# Varying a minibinder against the lipoprotein syc1174_c

The target was the uncharacterized lipoprotein syc1174_c from Synechococcus sp.

Target sequence: CAVGGYAGDALPLARAIASVSDRLITHPNVMNGASLYWPLPNVAYVEGYALDRFAAGDWQLQPVHCNRIGLLLDAAIEPELRIRHQQVAEAAQATLGLSVTAAVITDAPLGVTLRQADSGSTWGTIDRPDSLLRAADQLLKAGCEAIAVIARFPDDPGAIALQDYRQGQGVDPLAGAEAVISHLIVREFQVPCAHAPALQPLPLDASISPRSAAEELGHTFLPCVLAGLSRAPRYRSATESIAESIRPESVDVVIAPETAIGGPGILHWAARGIPILAVAENRSTLDLRPVDLGVPVQHLQTHLEAVGWLAAYKAGLDPAALSPGDRRLSYLNHSVQQATSG

Starting binder sequence: SPEELKKLAEEIAKKLAEELAKELGVKVEVEVKVVGNRVFILIGVTVDGKRKLHFMVVEVDDPEKLAEEIKEEIEELLKYLKEELEKKLE

Predicted structure:
């Protein structure tokens, strides 16, 4: 599970992993398309800050039947675009059976700006984080259990980087800002939160990557956010006594891109002795640098290998038994000198 | 390690934020978070009781270079914020 991952939707991967798992805990950006097309009842949609708190052992996850979702709309959204997002939310409620119980427009424009540094890093500002938090508080006081944020993002946030992403290259330049917004809400209120940026419709692009295009099919980015939040587990303090909660001690396997192995969540799982599958797929080069952080990870080339590994593991096999070659015994006590034939 | 990278980024950002706060007479708060290969640096600036949030997201593919890249990006971010705050105070 990687924050701001590769271009496009990981729906086929999520379906494959879910089919060989009792439960899959994953980040919103992995499940965008899957939530629209194929409900995955054994998948839990967890925001990145909450995932870190879970990995650290500070929070446990309480499964839910259905969250009452609050819609948080940036005052900066133009009236026509706001109506489009309202219609999408109402359509998702009617056609997917979701519960979108309240909406709030922020009391000030949030003032999201984005720019790309010469290094390729993303810079940005949020002028009114206080207005964001006040709006979230209103939704929670109205009984909402999860928050979908719709902030007005710049339509051209470093056009070359966005164009590369639409062609299946690089990373989503918006994902960093989205993560900051959801981070603020989850840190302050400890509720499921995801973000769908409000942008003017993107221009037609005959060469768009099909996986990137999947994120645009709903006229907005909102429908998959709502689908994911609808069954997102509640975040509870690890000290609470909650029946049937998901605790970090119940995690059997972690699957992550090799590029994400250095994160604090991964190192926490490694310290627990959890098998970590580091998948190289989607790299642009075959001459890989070693990612040696002093933790034992299982390096895999493809996601298909990860699915097979998990299937074997679930069947009670040592997955190494499926690799070619013989495994030899290593004697710890060697006391016999071997005679030479010569 | 991510914890070492977080501490380094926090130390660098705190030092630079203290310089910025002293030079411009404003309150500055820093938070650093590492998620996967991404380092999030959040800088809250309070002027006349109003808080604004500036942020930077650094993506690092090479752990050996991560500390150097964090330092460079924090310095660029703080240079940018200094210019923006000086404009507002004029």
């Amino acid at each position: 599970c990687a924050v701001g991952g590769y271009a496009g939707d990981a729906l086929p991967l999520a379906r494959a992993i879910a089919s060989v798992s009792d439960r899959l805990i994953t980040h919103p950006n992995v499940m965008n398309g899957a939530s629209l097309y194929w409900p995955l009842p054994n998948v839990a949609y967890v925001e990145g800050y909450a995932l870190d708190r879970f990995a650290a052992g500070d929070w446990q996850l309480q499964p839910v039947h259905c969250n009452r979702i609050g819609l948080l709309l940036d005052a900066a959204i133009e009236p026509e675009l706001r109506i489009r997002h309202q219609q999408v939310a109402e359509a998702a409620q009617a056609t997917l059976g979701l519960s979108v119980t309240a909406a709030v427009i922020t009391d000030a424009p949030l003032g999201v700006t984005l720019r790309q540094a010469d290094s390729g890093s993303t810079w940005g500002t949020i002028d009114r984080p206080d207005s964001l938090l006040r709006a979230a508080d209103q939704l929670l006081k109205a009984g909402c259990e999860a928050i979908a944020v719709i902030a007005r993002f710049p339509d051209d946030p470093g056009a070359i980087a966005l164009q590369d992403y639409r062609q299946g290259q690089g990373v989503d330049p918006l994902a960093g800002a989205e993560a900051v917004i959801s981070h603020l809400i989850v840190r302050e209120f400890q509720v499921p939160c995801a973000h769908a940026p409000a942008l003017q419709p993107l221009p037609l692009d005959a060469s768009i990557s099909p996986r990137s295009a999947a994120e645009e099919l709903g006229h907005t980015f909102l429908p998959c956010v709502l689908a994911g939040l609808s069954r997102a587990p509640r975040y509870r303090s690890a000290t609470e006594s909650i029946a049937e909660s998901i605790r970090p001690e119940s995690v059997d396997v972690v699957i992550a891109p090799e590029t994400a192995i250095g994160g604090p969540g991964i190192l926490h799982w490694a310290a627990r002795g959890i098998p970590i599958l580091a998948v190289a797929e989607n790299r642009s080069t075959l001459d890989l640098r070693p990612v040696d952080l002093g933790v034992p990870v299982q390096h895999l080339q493809t996601h298909l290998e990860a699915v097979g590994w998990l299937a074997a593991y679930k069947a009670g096999l040592d997955p190494a038994a499926l690799s070619p070659g013989d495994r030899r015994l290593s004697y710890l006590n060697h006391s016999v000198q071997q005679a030479t034939s010569g | 390690s991510p914890e070492e990278l977080k501490k380094l980024a926090e130390e660098i950002a705190k030092k630079l934020a203290e310089e910025l706060a002293k030079e411009l007479g404003v309150k500055v708060e820093v938070e650093v978070k590492v998620v996967g290969n991404r380092v999030f640096i959040l800088i809250g600036v309070t002027v006349d009781g109003k808080r604004k949030l500036h942020f930077m997201v650094v993506e690092v593919d090479d752990p050996e270079k991560l500390a150097e890249e964090i330092k460079e990006e924090i310095e660029e971010l703080l240079k940018y914020l200094k210019e923006e705050l000086e404009k507002k105070l004029e």

All structures and binding effects described here, however plausible, were computed rather than measured.

Variant 1. All told, the variant with tyrosine in place of the binder's Leu53 was predicted to bind about as well as the starting design. Leu53, on the third strand, made a backbone hydrogen bond to the target's Ile126 and nestled against Ile126, Pro129 and Leu184. Tyrosine kept the backbone bond but traded the Ile126 packing for a hydrogen bond to the target's Arg187, and the binder shifted. Gains and losses may have cancelled, and the starting design remained the current lead.

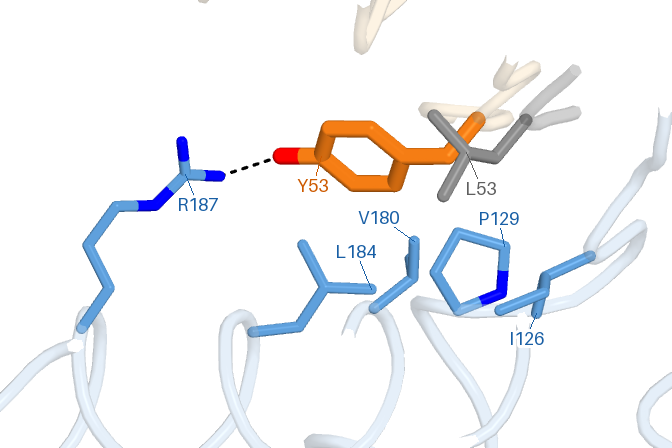
Tyrosine (orange) in place of Leu53 (gray), with target residues in blue, including Ile126, Pro129, Leu184 and Arg187. The close-ups each come from a single predicted structure, whose polar contacts are dashed; the discussion ignores those that don't recur across predictions.

Variant 2. Phenylalanine in place of the binder's Val60 was worth a look, because it improved predicted binding. Valine at this loop position had no consistent contact with the target, whereas the larger ring reached the target's Val291. Covering more nonpolar surface was a plausible source of the gain, and this variant became the current lead.

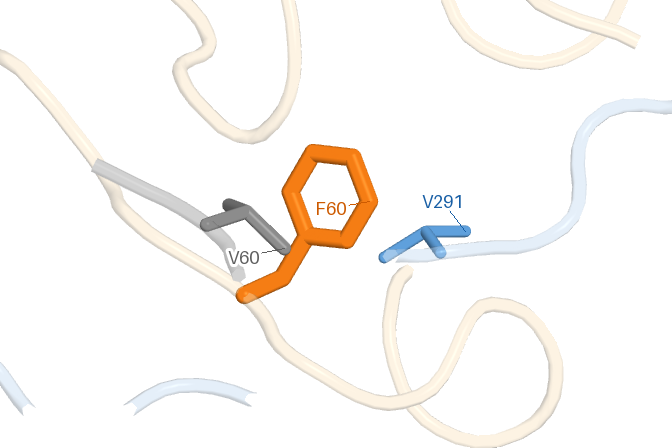
Phenylalanine in place of Val60, with the target's Val291.

Variant 3. Tryptophan in place of the binder's Phe55, set against the current lead, came out as a tie in modelled binding. Phe55, on the third strand, already lay among the target's Leu114, Gly124, Thr125, Ala177 and Val180. Tryptophan kept the backbone hydrogen bond to Gly124 and reached the target's Thr122, Trp123 and Gly176, but the binder's Leu53 and Glu76 lost some packing. The extra bulk seemed to offer no net benefit, so phenylalanine stayed.

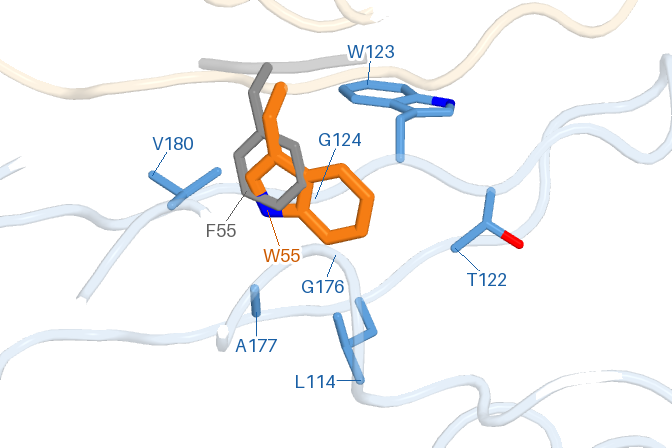
Tryptophan in place of Phe55, with target residues including Leu114, Trp123, Gly124 and Val180.

Variant 4. With leucine in place of its Gly36, the binder was expected to hold the target about as tightly as the current lead. The loop glycine only grazed the target, while leucine rested against the target's Pro257 and Ala260. Elsewhere, a salt bridge from the binder's Lys33 to the target's Asp52 disappeared, as did a backbone hydrogen bond from the binder's Asn37 to the target's Thr259. Those losses perhaps offset the new packing, and glycine was retained.

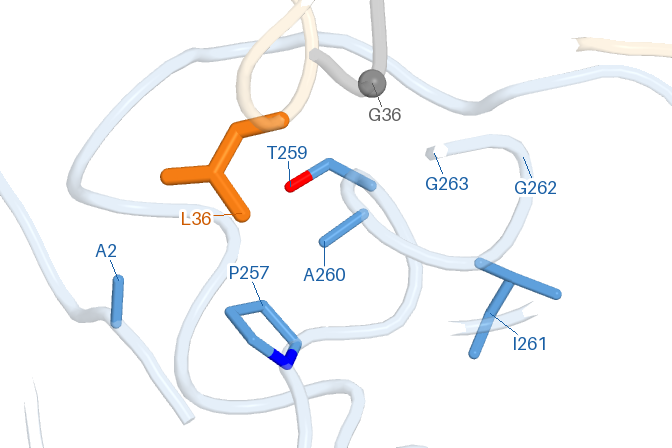
Leucine in place of Gly36, with target residues including Pro257, Thr259 and Ala260.

Variant 5. Aspartate in place of the binder's Tyr80, compared with the current lead, was predicted to preserve affinity. Tyr80, on the second helix, had no lasting target contact in the current lead. Aspartate formed a salt bridge with the target's Arg115, although other contacts fell away, including that of the binder's Leu53 with the target's Pro129. The new charge pair was apparently not enough, and the replacement was set aside.

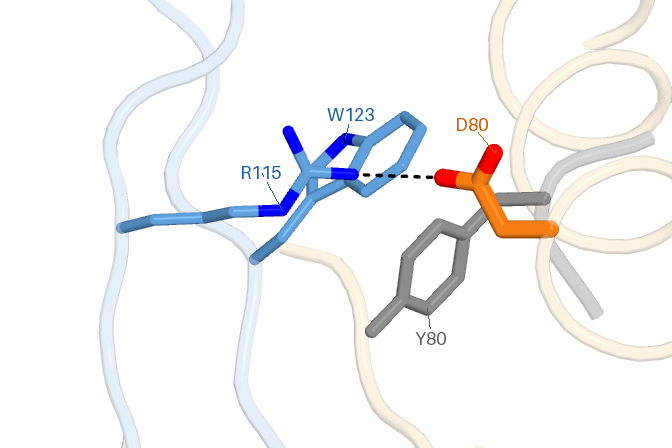
Aspartate in place of Tyr80, with the target's Arg115 and Trp123.

Variant 6. All told, the variant with glutamate in place of the binder's Tyr80 was predicted to bind more strongly than the current lead. Like aspartate, glutamate gave this idle position a salt bridge to the target's Arg115, so charge alone could not explain the gain. Its side chain, longer by one carbon, may have met the arginine at a better angle or with less disturbance to the interface. Glu80 was carried forward.

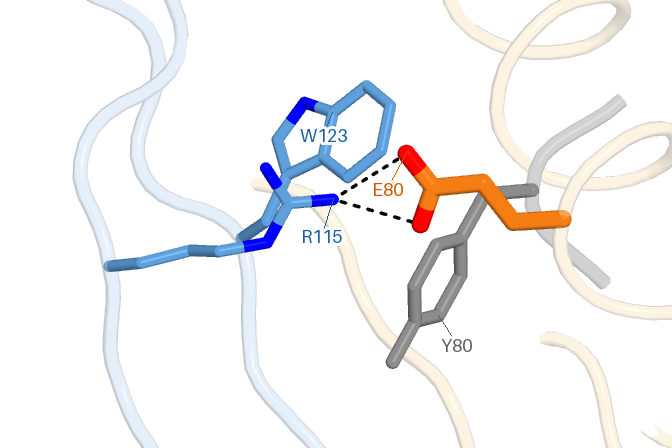
Glutamate in place of Tyr80, with the target's Arg115 and Trp123.

Variant 7. Aspartate in place of the binder's Val34, together with leucine in place of its Glu73, was worth a look, because the pair impaired predicted binding. On the first strand, aspartate pressed against the target's Pro264, which valine had only brushed. On the second helix, leucine touched the target's Ser121 but gave up glutamate's hydrogen bonds to Ser119 and Trp123 and its packing against Trp123. Either a charge beside a nonpolar ring or the loosened hold on Trp123 could have been responsible. Neither replacement was kept.

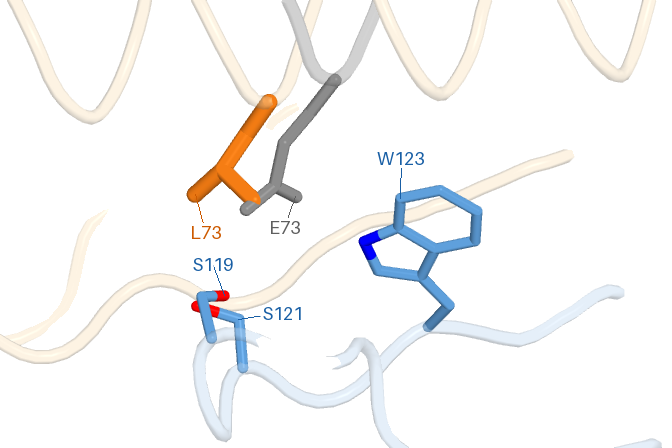
Leucine in place of Glu73, with the target's Ser119, Ser121 and Trp123.

Variant 8. Glutamine in place of Glu73 plus methionine in place of Leu77, both on the binder's second helix, drew level with the current lead in computed binding. Glutamine kept a hydrogen bond to the target's Ser119 and exchanged the Trp123 contacts for a hydrogen bond to Ser121. Methionine leaned on the target's Trp123 just as leucine had. These conservative replacements appeared to swap like for like, and the current lead stood.

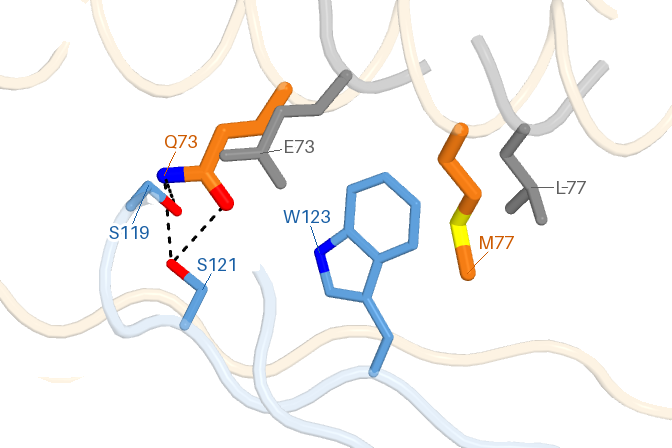
Glutamine in place of Glu73 and methionine in place of Leu77, with the target's Ser119, Ser121 and Trp123.

Variant 9. With valine in place of its Glu59 and tryptophan in place of its Asp61, the binder was expected to bind far less tightly than the current lead. Glu59, on the third strand, had only skimmed the target's Ser121, Val171 and Leu286, and Asp61, in the adjoining loop, had no regular partner on the target. The variant could not be placed reliably on the target, and those sparse contacts did not explain why. Exchanging acidic side chains for hydrophobic ones might have unsettled the loop. Both replacements were dropped.

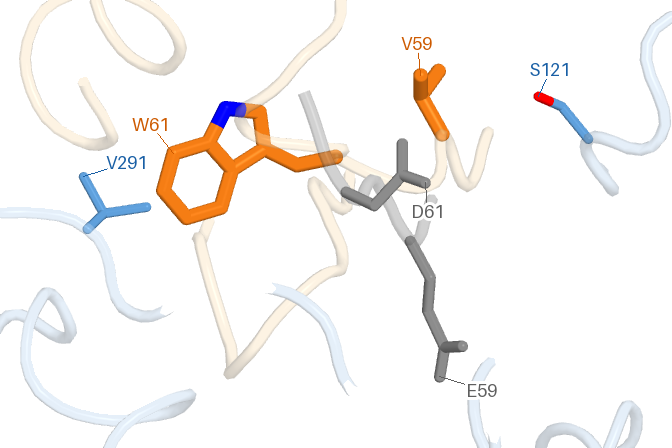
Valine in place of Glu59 and tryptophan in place of Asp61, with the earlier binder overlaid on the new pose and the target's Ser121 and Val291 drawn.

Variant 10. Glutamine in place of the binder's Leu53, compared with the current lead, was predicted to reduce affinity sharply. Leucine had sat against the target's nonpolar Ile126, Pro129 and Leu184, and with glutamine no trustworthy bound arrangement emerged. Since tyrosine had been tolerated here, the patch probably needed a sizeable hydrophobic surface, which an aromatic ring could supply and a polar amide could not. Leucine stayed.

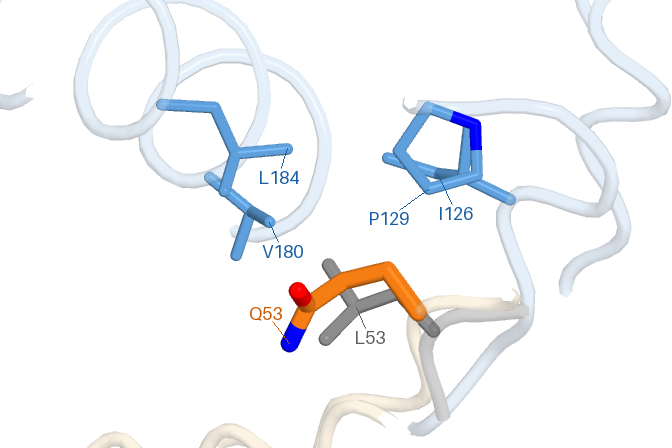
Glutamine in place of Leu53, with the target's Ile126, Pro129, Val180 and Leu184.

Variant 11. All told, the variant with tyrosine in place of the binder's Gly44 and phenylalanine in place of its Glu73 was predicted to bind more strongly than the current lead. On the second strand, tyrosine reached the target's Leu184, where glycine had made no stable contact. Phenylalanine lay against the target's Trp123, without glutamate's hydrogen bonds. The binder's Arg51 also traded an unfavorable closeness to the target's Arg187 for a salt bridge with its Asp130. Aromatic packing and better charge pairing may both have helped, though neither replacement could be credited alone. Both joined the current lead.

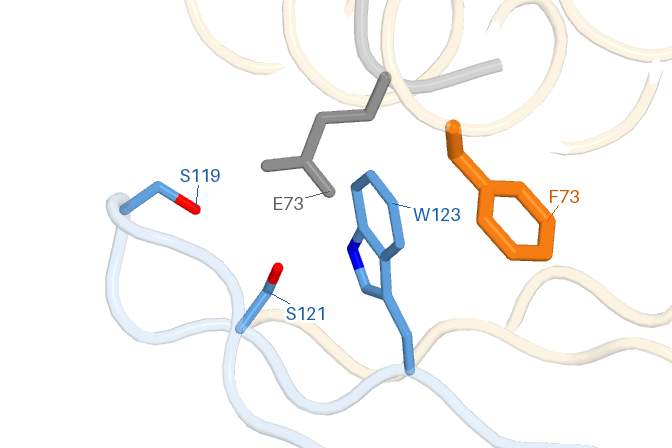
Phenylalanine in place of Glu73, with the target's Ser119, Ser121 and Trp123.

Variant 12. Serine in place of the binder's Lys33, with methionine in place of its Phe73, was worth a look, because the pair left predicted binding about where it was. Lys33, on the first strand, by now made only glancing contact, whereas serine hydrogen-bonded to the target's His183 and Arg187. Methionine took over the packing against the target's Trp123. However, the binder's Glu31 lost hold of the target's His183, and the binder's Tyr44 left the target's Leu184, perhaps evening things out. The current lead was unchanged.

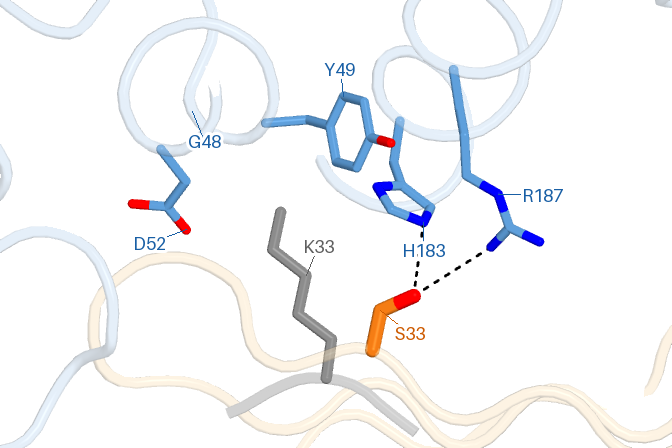
Serine in place of Lys33, with target residues including Tyr49, His183 and Arg187.

Variant 13. Threonine in place of the binder's Lys33 plus aspartate in place of its Val35, set against the current lead, gave the variant the advantage in predicted binding. Neither old residue on this first strand had engaged the target firmly in the current lead. Threonine met the target's Tyr49 and hydrogen-bonded to its His183, while aspartate hydrogen-bonded to the target's His27 and His183. Short polar side chains seemed to suit these histidines, enough to outweigh aspartate's nearness to the target's negatively charged Glu47. Their separate contributions were not tested, and both were carried forward.

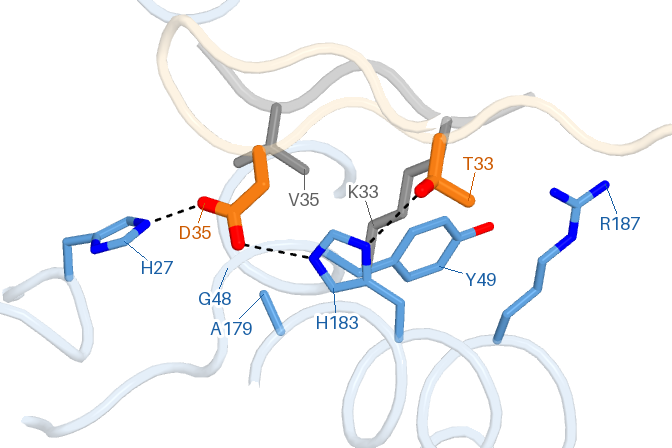
Threonine in place of Lys33 and aspartate in place of Val35, with the earlier binder overlaid on the new pose and target residues including His27, Tyr49 and His183.

Variant 14. With leucine in place of its Glu72, the binder was expected to bind about as tightly as the current lead. Both side chains, on the second helix, scarcely reached the target's Trp123, so the position was probably too peripheral for its chemistry to matter much. The replacement was not adopted.

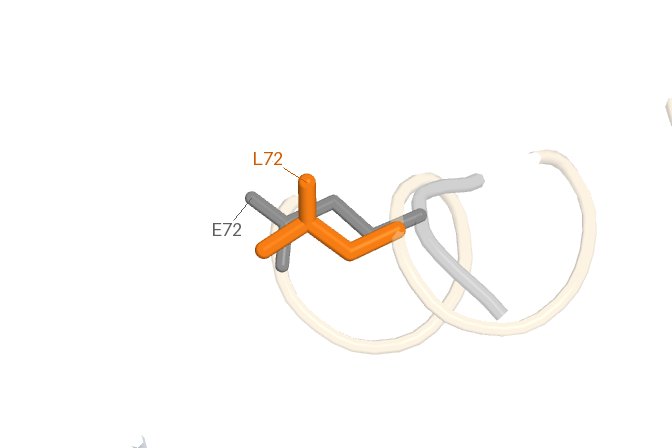
Leucine in place of Glu72, with no target residue near enough to be drawn.

The best design overall was variant 13, which had a confidently modelled interface and was predicted to bind far better than the starting design. It carried Thr33, Asp35, Tyr44, Phe60, Phe73 and Glu80.

Final binder sequence: SPEELKKLAEEIAKKLAEELAKELGVKVEVEVTVDGNRVFILIYVTVDGKRKLHFMVVEFDDPEKLAEEIKEFIEELLKELKEELEKKLE

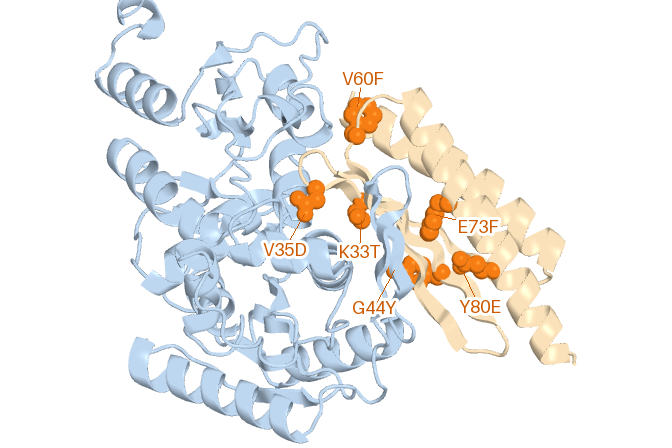
The whole final complex, with the target in pale blue, the binder in pale orange and the side chains that differ from the start as orange spheres.

Against this target, the predictions favored a binder strand that paired with the target's backbone, through binder positions 53, 55 and 57 and the target's Ile126, Gly124 and Thr122. Hydrophobic side chains accompanied that pairing: leucine or tyrosine served at 53, and phenylalanine or tryptophan at 55. The favored design added aromatic rings at binder positions 44, 60 and 73, which in the final model rested on the target's Pro129, Pro264 and Trp123, respectively. Methionine also appeared acceptable at 73.

For polar contacts, the predictions favored threonine at binder position 33 together with aspartate at 35, facing the target's His183 and His27, and glutamate over the shorter aspartate at 80, facing the target's Arg115. They argued against glutamine at binder position 53, against making 59 and 61 hydrophobic together, and against combining aspartate at 34 with leucine at 73. Extra bulk at 36 or 55 brought new contacts but cost others, with no predicted gain.